# Fitting a helical minibinder to ClpS

A threonine sits in the first turn of a helix on bacterial ClpS, the adapter protein of the ATP-dependent Clp protease. It offers a hydroxyl, a methyl group and an exposed backbone NH, and around it lie greasy side chains and a few charges. What should a binder put against such a surface?

The target sequence: MRKRSPFPNILPPRADAGGPATAPGVIETISEETKTNLAPPWHVIVRNDPINLMTYVTMVFQKVFGYTRQKAERHMMEVHKRGQSIVWTGGREPAEHYVRVLQQYHLLALMEQAEP

The starting binder, with 94 residues and three helices: RRRRRRDEDEEEERWLRWMVRRYRSELRIFERAFGLTRDGKPRPVDEDDDTVRKELNILKKNMSPSELRELYKEVKEWYEELKEELEELERRRR

Here is the predicted structure of the unmutated complex.
């Protein structure tokens, strides 16, 4: 019997650098993707919403991104003091997933592409 | 140099005081959601406080009772850690 998370079941895929590239079938002609960043990355942004408790926002950042409490609090404070915070940056598809997850937690989340 | 160190300490203290007050206020919302006293014992929720009731209703819409209990435990730990940090900073400034 599966134990439910305290939040909706929205564990995003782990954003790690360790894709398992163990297959020796990799063809030597594919270096362009390993050069990375043909396009700038995407920022996930959370905007201030006074309806949400600050401890709730902090917990959401820990749960969604795996941040330490201190890092989550810094982002939460940026949201409070500056009106928004860039809470994550990376590829387009993970950013789209994070925005949806954050919106399911009732945060004002959006994404925009970083400037080149 | 003294100005930079003093500015940093004053900003950190203001930040910690604000955080401790905010977390204490939010802990009271959780305690009222569970009908607890400040010592964690059961107590009826004050029905005359419309603001607290509205905040509780919003929180309960976003979280199940078990999720609320987990958040409460974590926020309680966070609050105690922040209080310790504030007390340490206050000791240094005296």
């Amino acid at each position: 019997m599966r134990k439910r998370s305290p939040f909706p079941n929205i564990l995003p895929p782990r954003a790690d650098a360790g894709g398992p590239a163990t297959a020796p079938g990799v063809i030597e002609t594919i270096s362009e993707e390993t050069k990375t960043n043909l396009a700038p990355p995407w920022h996930v942004i959370v905007r201030n919403d006074p309806i949400n408790l600050m401890t709730y926002v902090t917990m959401v950042f820990q749960k969604v991104f795996g941040y330490t409490r201190q890092k989550a609090e810094r982002h939460m404070m940026e949201v409070h003091k500056r009106g928004q915070s860039i809470v994550w940056t990376g590829g387009r598809e993970p950013a789209e997933h994070y925005v949806r997850v954050l919106q399911q937690y009732h945060l004002l989340a959006l994404m925009e592409q970083a400037e080149p | 140099r003294r100005r930079r160190r003093r500015d940093e300490d004053e900003e950190e203290e203001r930040w910690l005081r604000w955080m401790v007050r905010r977390y204490r206020s939010e802990l009271r919302i959780f305690e009222r959601a569970f009908g607890l006293t400040r010592d964690g014992k059961p107590r009826p929720v004050d029905e005359d406080d419309d603001t607290v009731r509205k905040e509780l209703n919003i929180l309960k819409k976003n979280m199940s009772p078990s999720e609320l209990r987990e958040l409460y435990k974590e926020v309680k730990e966070w609050y105690e850690e922040l209080k310790e940090e504030l007390e340490e900073l206050e000791r240094r400034r005296r």

Structures and binding verdicts alike come from computation here, with nothing measured. Each step makes one or more swaps in the baseline, the best design so far, and is compared with it.

## The third helix

Binder Leu71 rests on target Met59. What happens with L71Q, which puts an amide there? The design is predicted to bind far worse, and no reliable complex emerges. Glutamine is close to leucine in size, so the likely trouble is a polar group pressed against a greasy methionine.

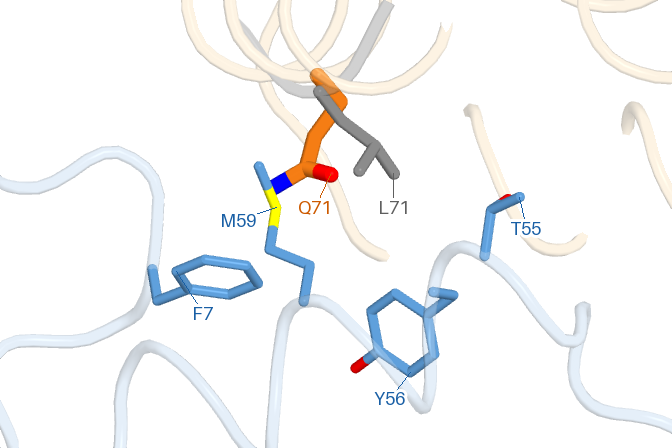
L71Q overlaid on the baseline pose near target Thr55, Tyr56 and Met59, with the old side chain gray, the new one orange and target residues blue. These views use one predicted model apiece and draw its polar contacts as dashes; only those that persist from model to model count as bonds in the text.

Further along, binder Glu81 forms a salt bridge with target Arg69. How does E81G fare? It brings a large predicted loss, with no trustworthy pose. Glycine removes the charge and also tends to loosen a helix, and either could be responsible.

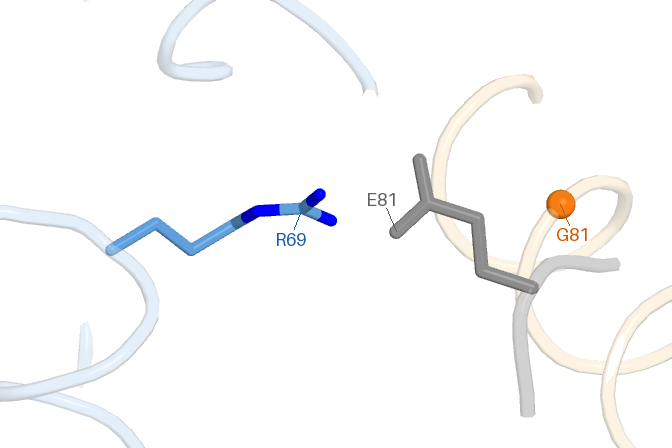
E81G beside target Arg69.

## The second helix

Binder Asn62 lies against target Tyr56. What does N62I do? It is predicted to bind better, and becomes the baseline. Isoleucine keeps Tyr56 and also reaches target Ile51 and His106, while binder Glu85 picks up a salt bridge to target Arg69. A branched hydrocarbon probably fills this space more fully than a small amide.

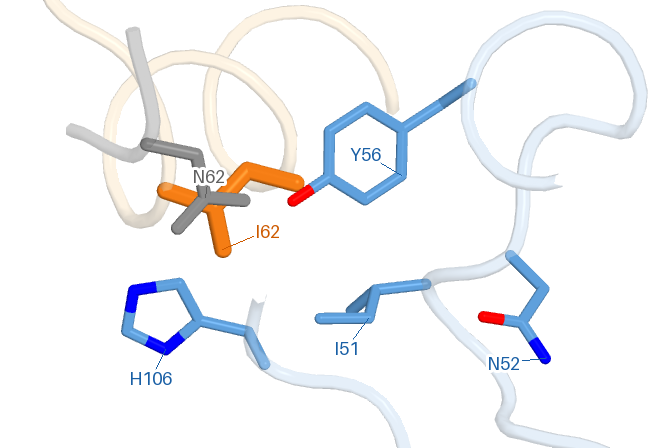
N62I among target Ile51, Asn52, Tyr56 and His106.

## Where the first helix meets the threonine

Binder Glu26 touches target Leu53, Met54 and Thr55, and hydrogen bonds to the backbone of the latter two and to the threonine's side chain. What if E26D shortens it by one carbon? This is expected to hurt. Aspartate keeps the hydrogen bonds but stops packing on Met54, and the Glu85 bridge disappears. The extra carbon seems to let the acid reach its partners while the surrounding surfaces stay well fitted.

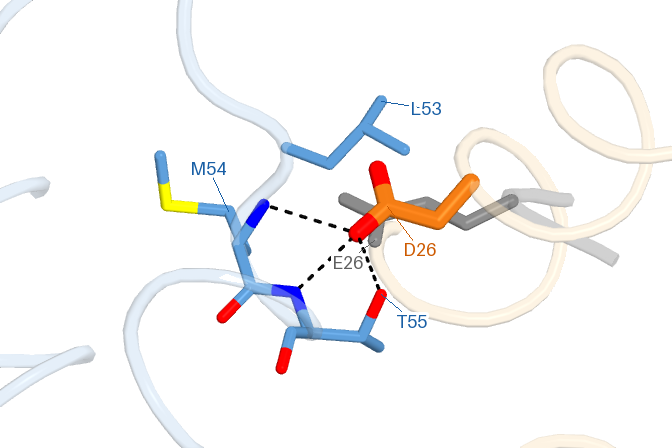
E26D at target Leu53, Met54 and Thr55.

And if E26V puts a hydrocarbon against those same three residues? Predicted binding falls steeply, and the binder finds no dependable placement. An acid can cap the free NH groups at the start of a helix, and valine cannot, which probably explains the loss.

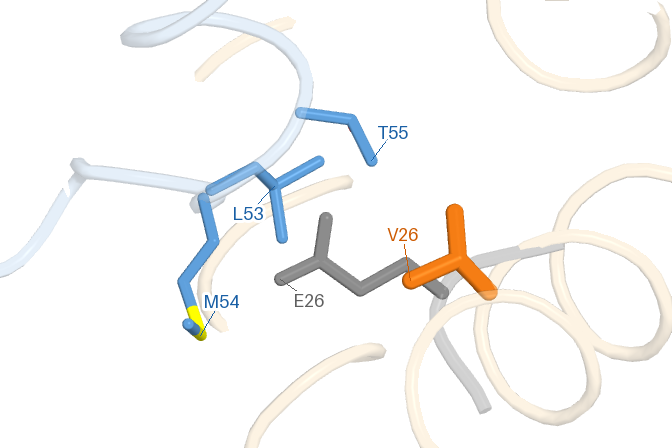
E26V overlaid on the baseline pose at target Leu53, Met54 and Thr55.

## Across the three helices

What about W18H, E26K, I62V and E85Y together? Besides the cap and Ile62's contacts, these alter binder Trp18, which lies on target Met54, Met77 and His80, and Glu85, a partner of target Arg69. The set is predicted to bind much worse, without a credible pose. Lysine is a natural suspect, since a helix's first turn favors negative charge, but no swap is isolated.

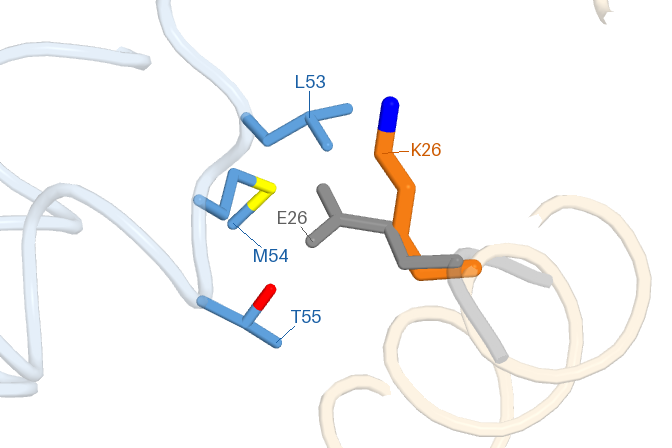
E26K overlaid on the baseline pose at target Leu53, Met54 and Thr55.

Binder Tyr23 leans on target Thr55 and hydrogen bonds to target Glu73. How does Y23G do alongside E26D, I62L and E85Y, at three positions we have just met? The result is a heavy predicted loss, with the complex unresolved. E26D is already unfavorable alone, and removing the neighboring ring may compound that, though the other swaps could contribute.

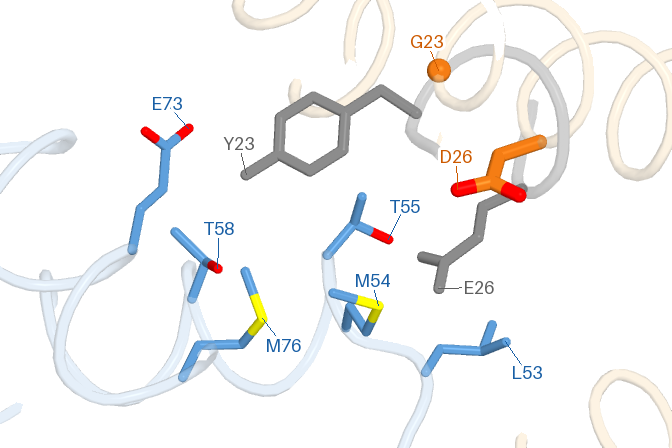
E26D and Y23G overlaid on the baseline pose near target Leu53, Met54, Thr55 and Glu73.

Binder Trp15, Arg22 and Ile58 touch target Glu73, Met54 and Ile51 respectively, and Ile62 spans target Ile51, Tyr56 and His106. What comes of W15K, R22H, I58M and I62K? Predicted binding is about the same, so the baseline stays. In the binder, Lys15 has no lasting contact, His22 keeps Met54, and Met58 adds His106 to Ile51. Lys62 still packs on Tyr56 and His106 and hydrogen bonds to target Asn52. Its long stem apparently stands in for isoleucine, although gains and losses may be cancelling.

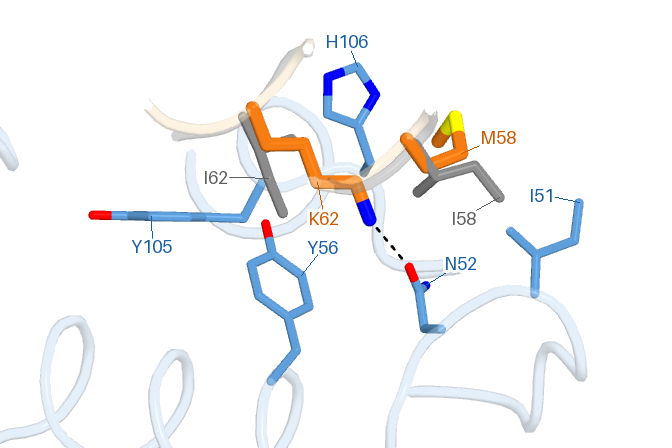
I62K and I58M near target Ile51, Asn52, Tyr56 and His106, with the old binder overlaid on the new pose.

Binder Ile29 only grazes target Leu53, while Ile58 sits on target Ile51. What should we expect from I29S with I58F? The pair is predicted to diminish binding sharply, leaving no convincing pose. A rigid ring may crowd the target's loop, or serine may weaken the binder's own packing. The two cannot be separated.

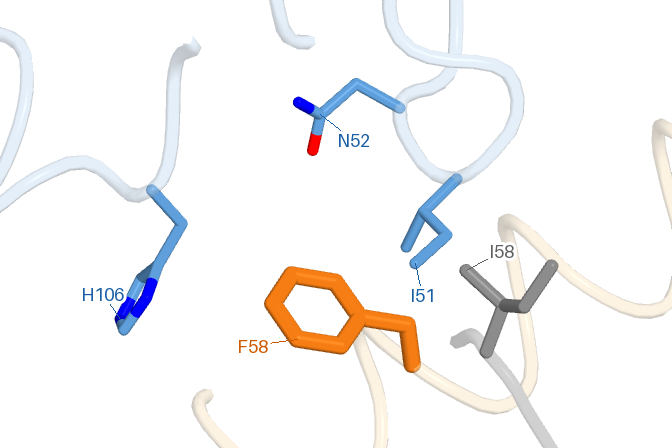
I58F near target Ile51, Asn52 and His106.

Now consider Y23F with E81N. Binder Tyr23 bonds to target Glu73, and Glu81 pairs with target Arg69, so what follows when hydroxyl and charge both go? The design is predicted to bind far worse, and its placement is uncertain. Neither swap can be singled out, but both variants lacking the acid at 81 fare badly, which suggests that its bridge matters.

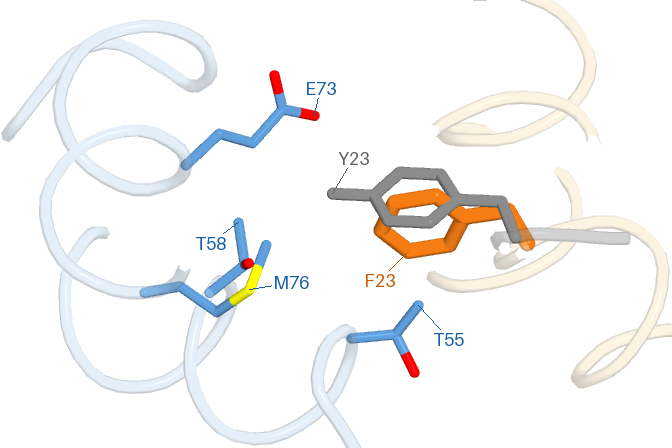
Y23F overlaid on the baseline pose near target Thr55, Thr58, Glu73 and Met76.

## The patch around target Met59

In the baseline, binder Phe30 touches target Leu53, Leu71 touches Tyr56 and Met59, Val75 touches Thr55, and Glu90 has no regular partner. What is the effect of F30I, L71F, V75A and E90R? The prediction is essentially unchanged, and the swaps are not kept. Binder Phe71 adds target Thr55, Ile30 and Ala75 keep their partners, and Arg90 stays free. Binder Leu59, however, leaves target Leu53. One larger side chain may be offsetting two smaller ones.

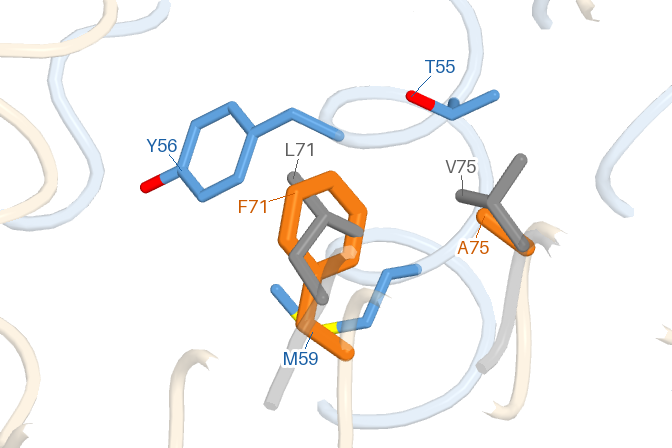
L71F and V75A against target Thr55, Tyr56 and Met59.

Suppose L71F, on that same Tyr56 and Met59 patch, comes with E74L, replacing a binder glutamate that makes no consistent contact. What then? This is expected to help, and both swaps enter the baseline. Phe71 covers target Thr55, Tyr56 and Met59, and Leu74 joins it on Met59, though binder Trp78 slips off Thr55. Fuller nonpolar cover of the methionine is a plausible reason, with the credit undivided.

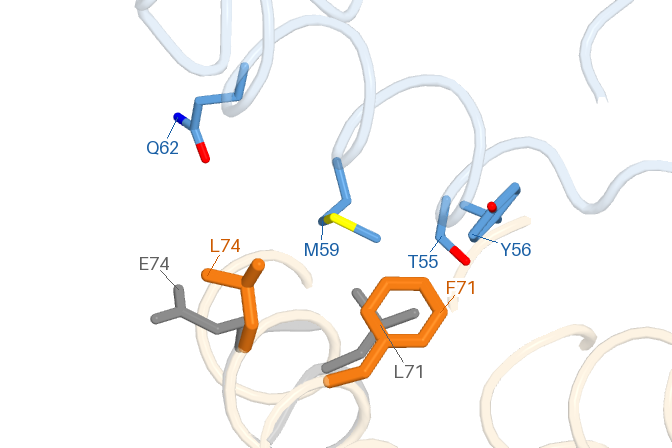
L71F and E74L near target Thr55, Tyr56, Met59 and Gln62, with the old binder overlaid on the new pose.

## The first helix and its neighbors

Binder Glu26 still holds target Leu53, Met54 and Thr55. How does E26D behave in this new setting? It is again predicted to bind worse. The hydrogen bonds survive, but packing on Met54 goes, as does Leu74's contact with target Met59, while binder Trp18 gains target Lys81. Perhaps the shorter acid shifts the whole binder to reach its partners.

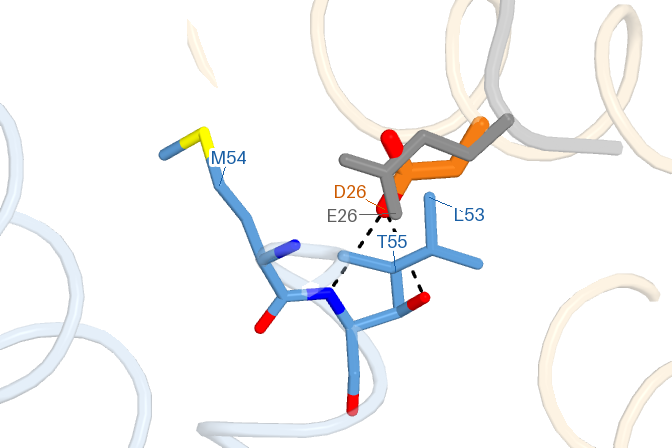
E26D in the updated baseline, at target Leu53, Met54 and Thr55.

Binder Trp18 lies on target Met54, Met77 and His80, and binder Glu55 touches target Leu53. The binder's Lys54 and Lys73 have no stable target contacts. Where do W18F, K54R, E55R and K73E take us? They yield a predicted gain, and all four carry forward. Phe18 keeps both methionines but gives up His80. Arg55 keeps Leu53 and hydrogen bonds to the backbone of target Ile51, and binder Met63 meets target Met59. The new residues at 54 and 73 remain unengaged. The backbone bond could be useful, but no swap is tested alone.

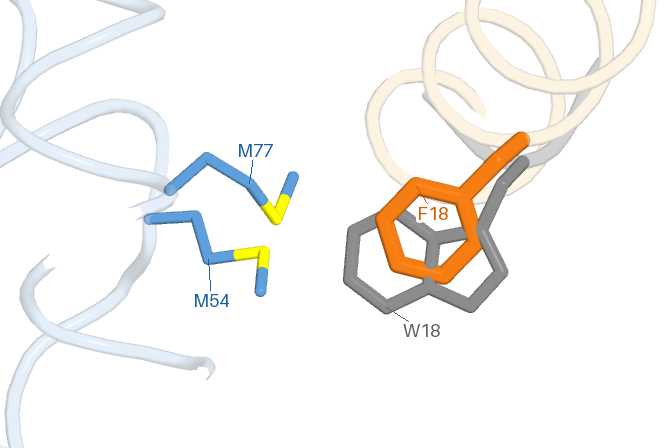
W18F beside target Met54 and Met77, with the old binder overlaid on the new pose.

Next come E26I, I62Q, E67N and F71E. Binder Glu26 caps the target helix, Ile62 touches target Tyr56 and His106, Phe71 covers target Thr55, Tyr56 and Met59, and Glu67 has no fixed partner. What results? The set is expected to hurt badly, and no pose is well supported. A hydrocarbon at 26 and a polar group at 71 echo E26V and L71Q, so either might suffice.

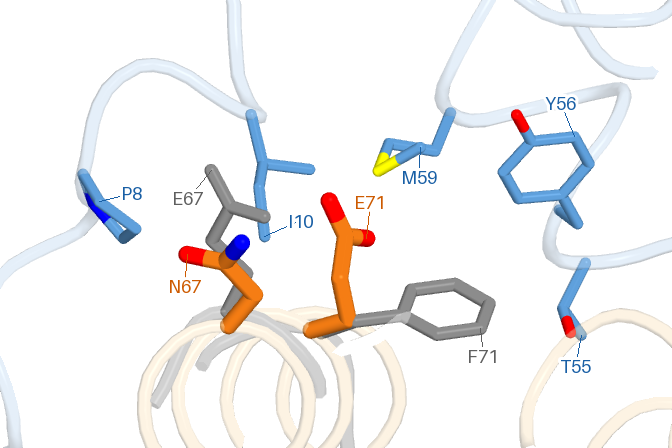
F71E and E67N overlaid on the baseline pose near target Thr55, Tyr56 and Met59.

Binder Met19 packs on target Glu73 and Met76, while the binder's own Glu73 has no steady partner on ClpS. What do M19Q and E73F do? Together they are predicted to diminish binding. Gln19 trades its packing for a hydrogen bond to target Glu73, which also gains binder Arg22 and Tyr23 but loses Trp15. Binder Phe73 stays unengaged, and Met63 touches target Phe7. Meanwhile target Met54 loses both Phe18 and its backbone bond to Glu26. The new contacts seem not to repay that disturbance, though either swap could cause it.

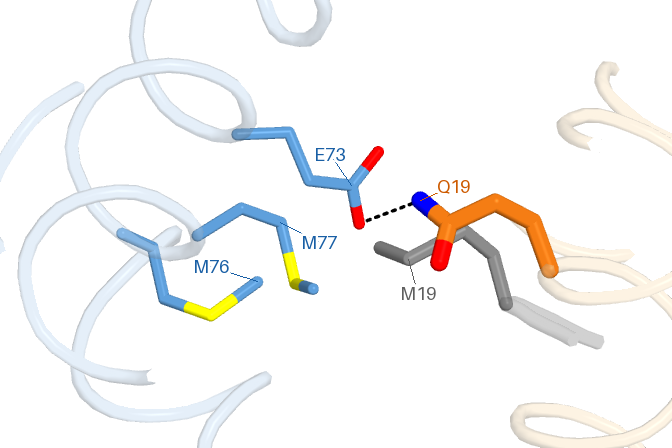
M19Q near target Glu73, Met76 and Met77.

## The loop around target Ile51

Binder Ile58 packs on target Ile51. What happens when I58R puts a charge there? The swap is predicted to boost binding, and it is kept. Arginine still lies on Ile51, and adds a salt bridge to target Asp49 and a hydrogen bond to target Asn52. Elsewhere, binder Trp15 gains target Arg74, Leu59 touches target Leu53, and Met63 leaves target Met59. A flexible stem with a charged tip probably suits a loop that mixes greasy and polar groups.

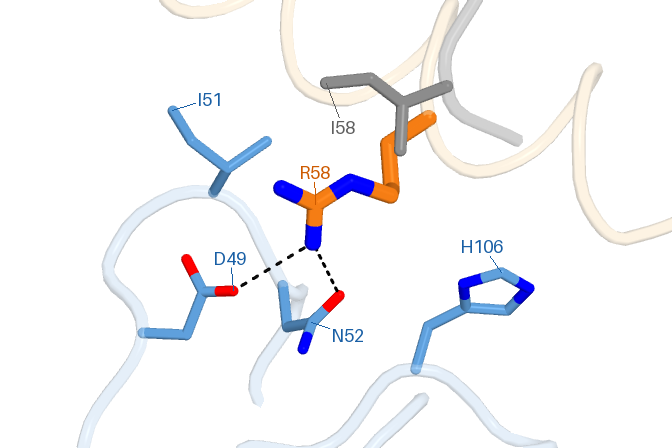
I58R among target Asp49, Ile51, Asn52 and His106.

## What ClpS asks of a binder

The best design overall carries W18F, K54R, E55R, I58R, N62I, L71F, K73E and E74L. It has a confidently modelled interface and is predicted to bind far better than the start.

Its sequence: RRRRRRDEDEEEERWLRFMVRRYRSELRIFERAFGLTRDGKPRPVDEDDDTVRRRLNRLKKIMSPSELREFYELVKEWYEELKEELEELERRRR

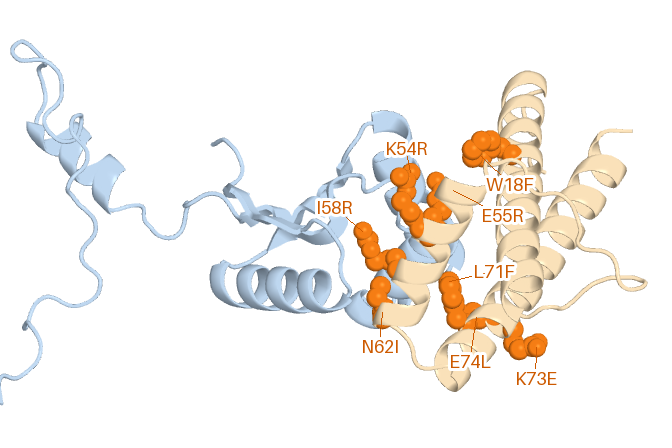
The final complex, with the target pale blue, the binder pale orange and side chains that differ from the start as orange spheres.

The predictions favor glutamate at binder position 26, capping the target helix at Met54 and Thr55. Even aspartate falls short there. They favor leucine or phenylalanine at 71 against target Met59, and an acid at 81 facing target Arg69, which Glu85 also meets. Along the target's loop, they favor arginine at 58, reaching Asp49 and Asn52, and a side chain at 62 with enough hydrocarbon to cover Tyr56 and His106.

Support for the binder's Phe18, Met19, Tyr23, Arg55 and Leu74 is less direct, since they change only in combination, and Leu74 has no lasting target contact in the final model. The clearest things to avoid are shortening or removing the acid at 26, a polar group at 71, and glycine in place of the acid at 81.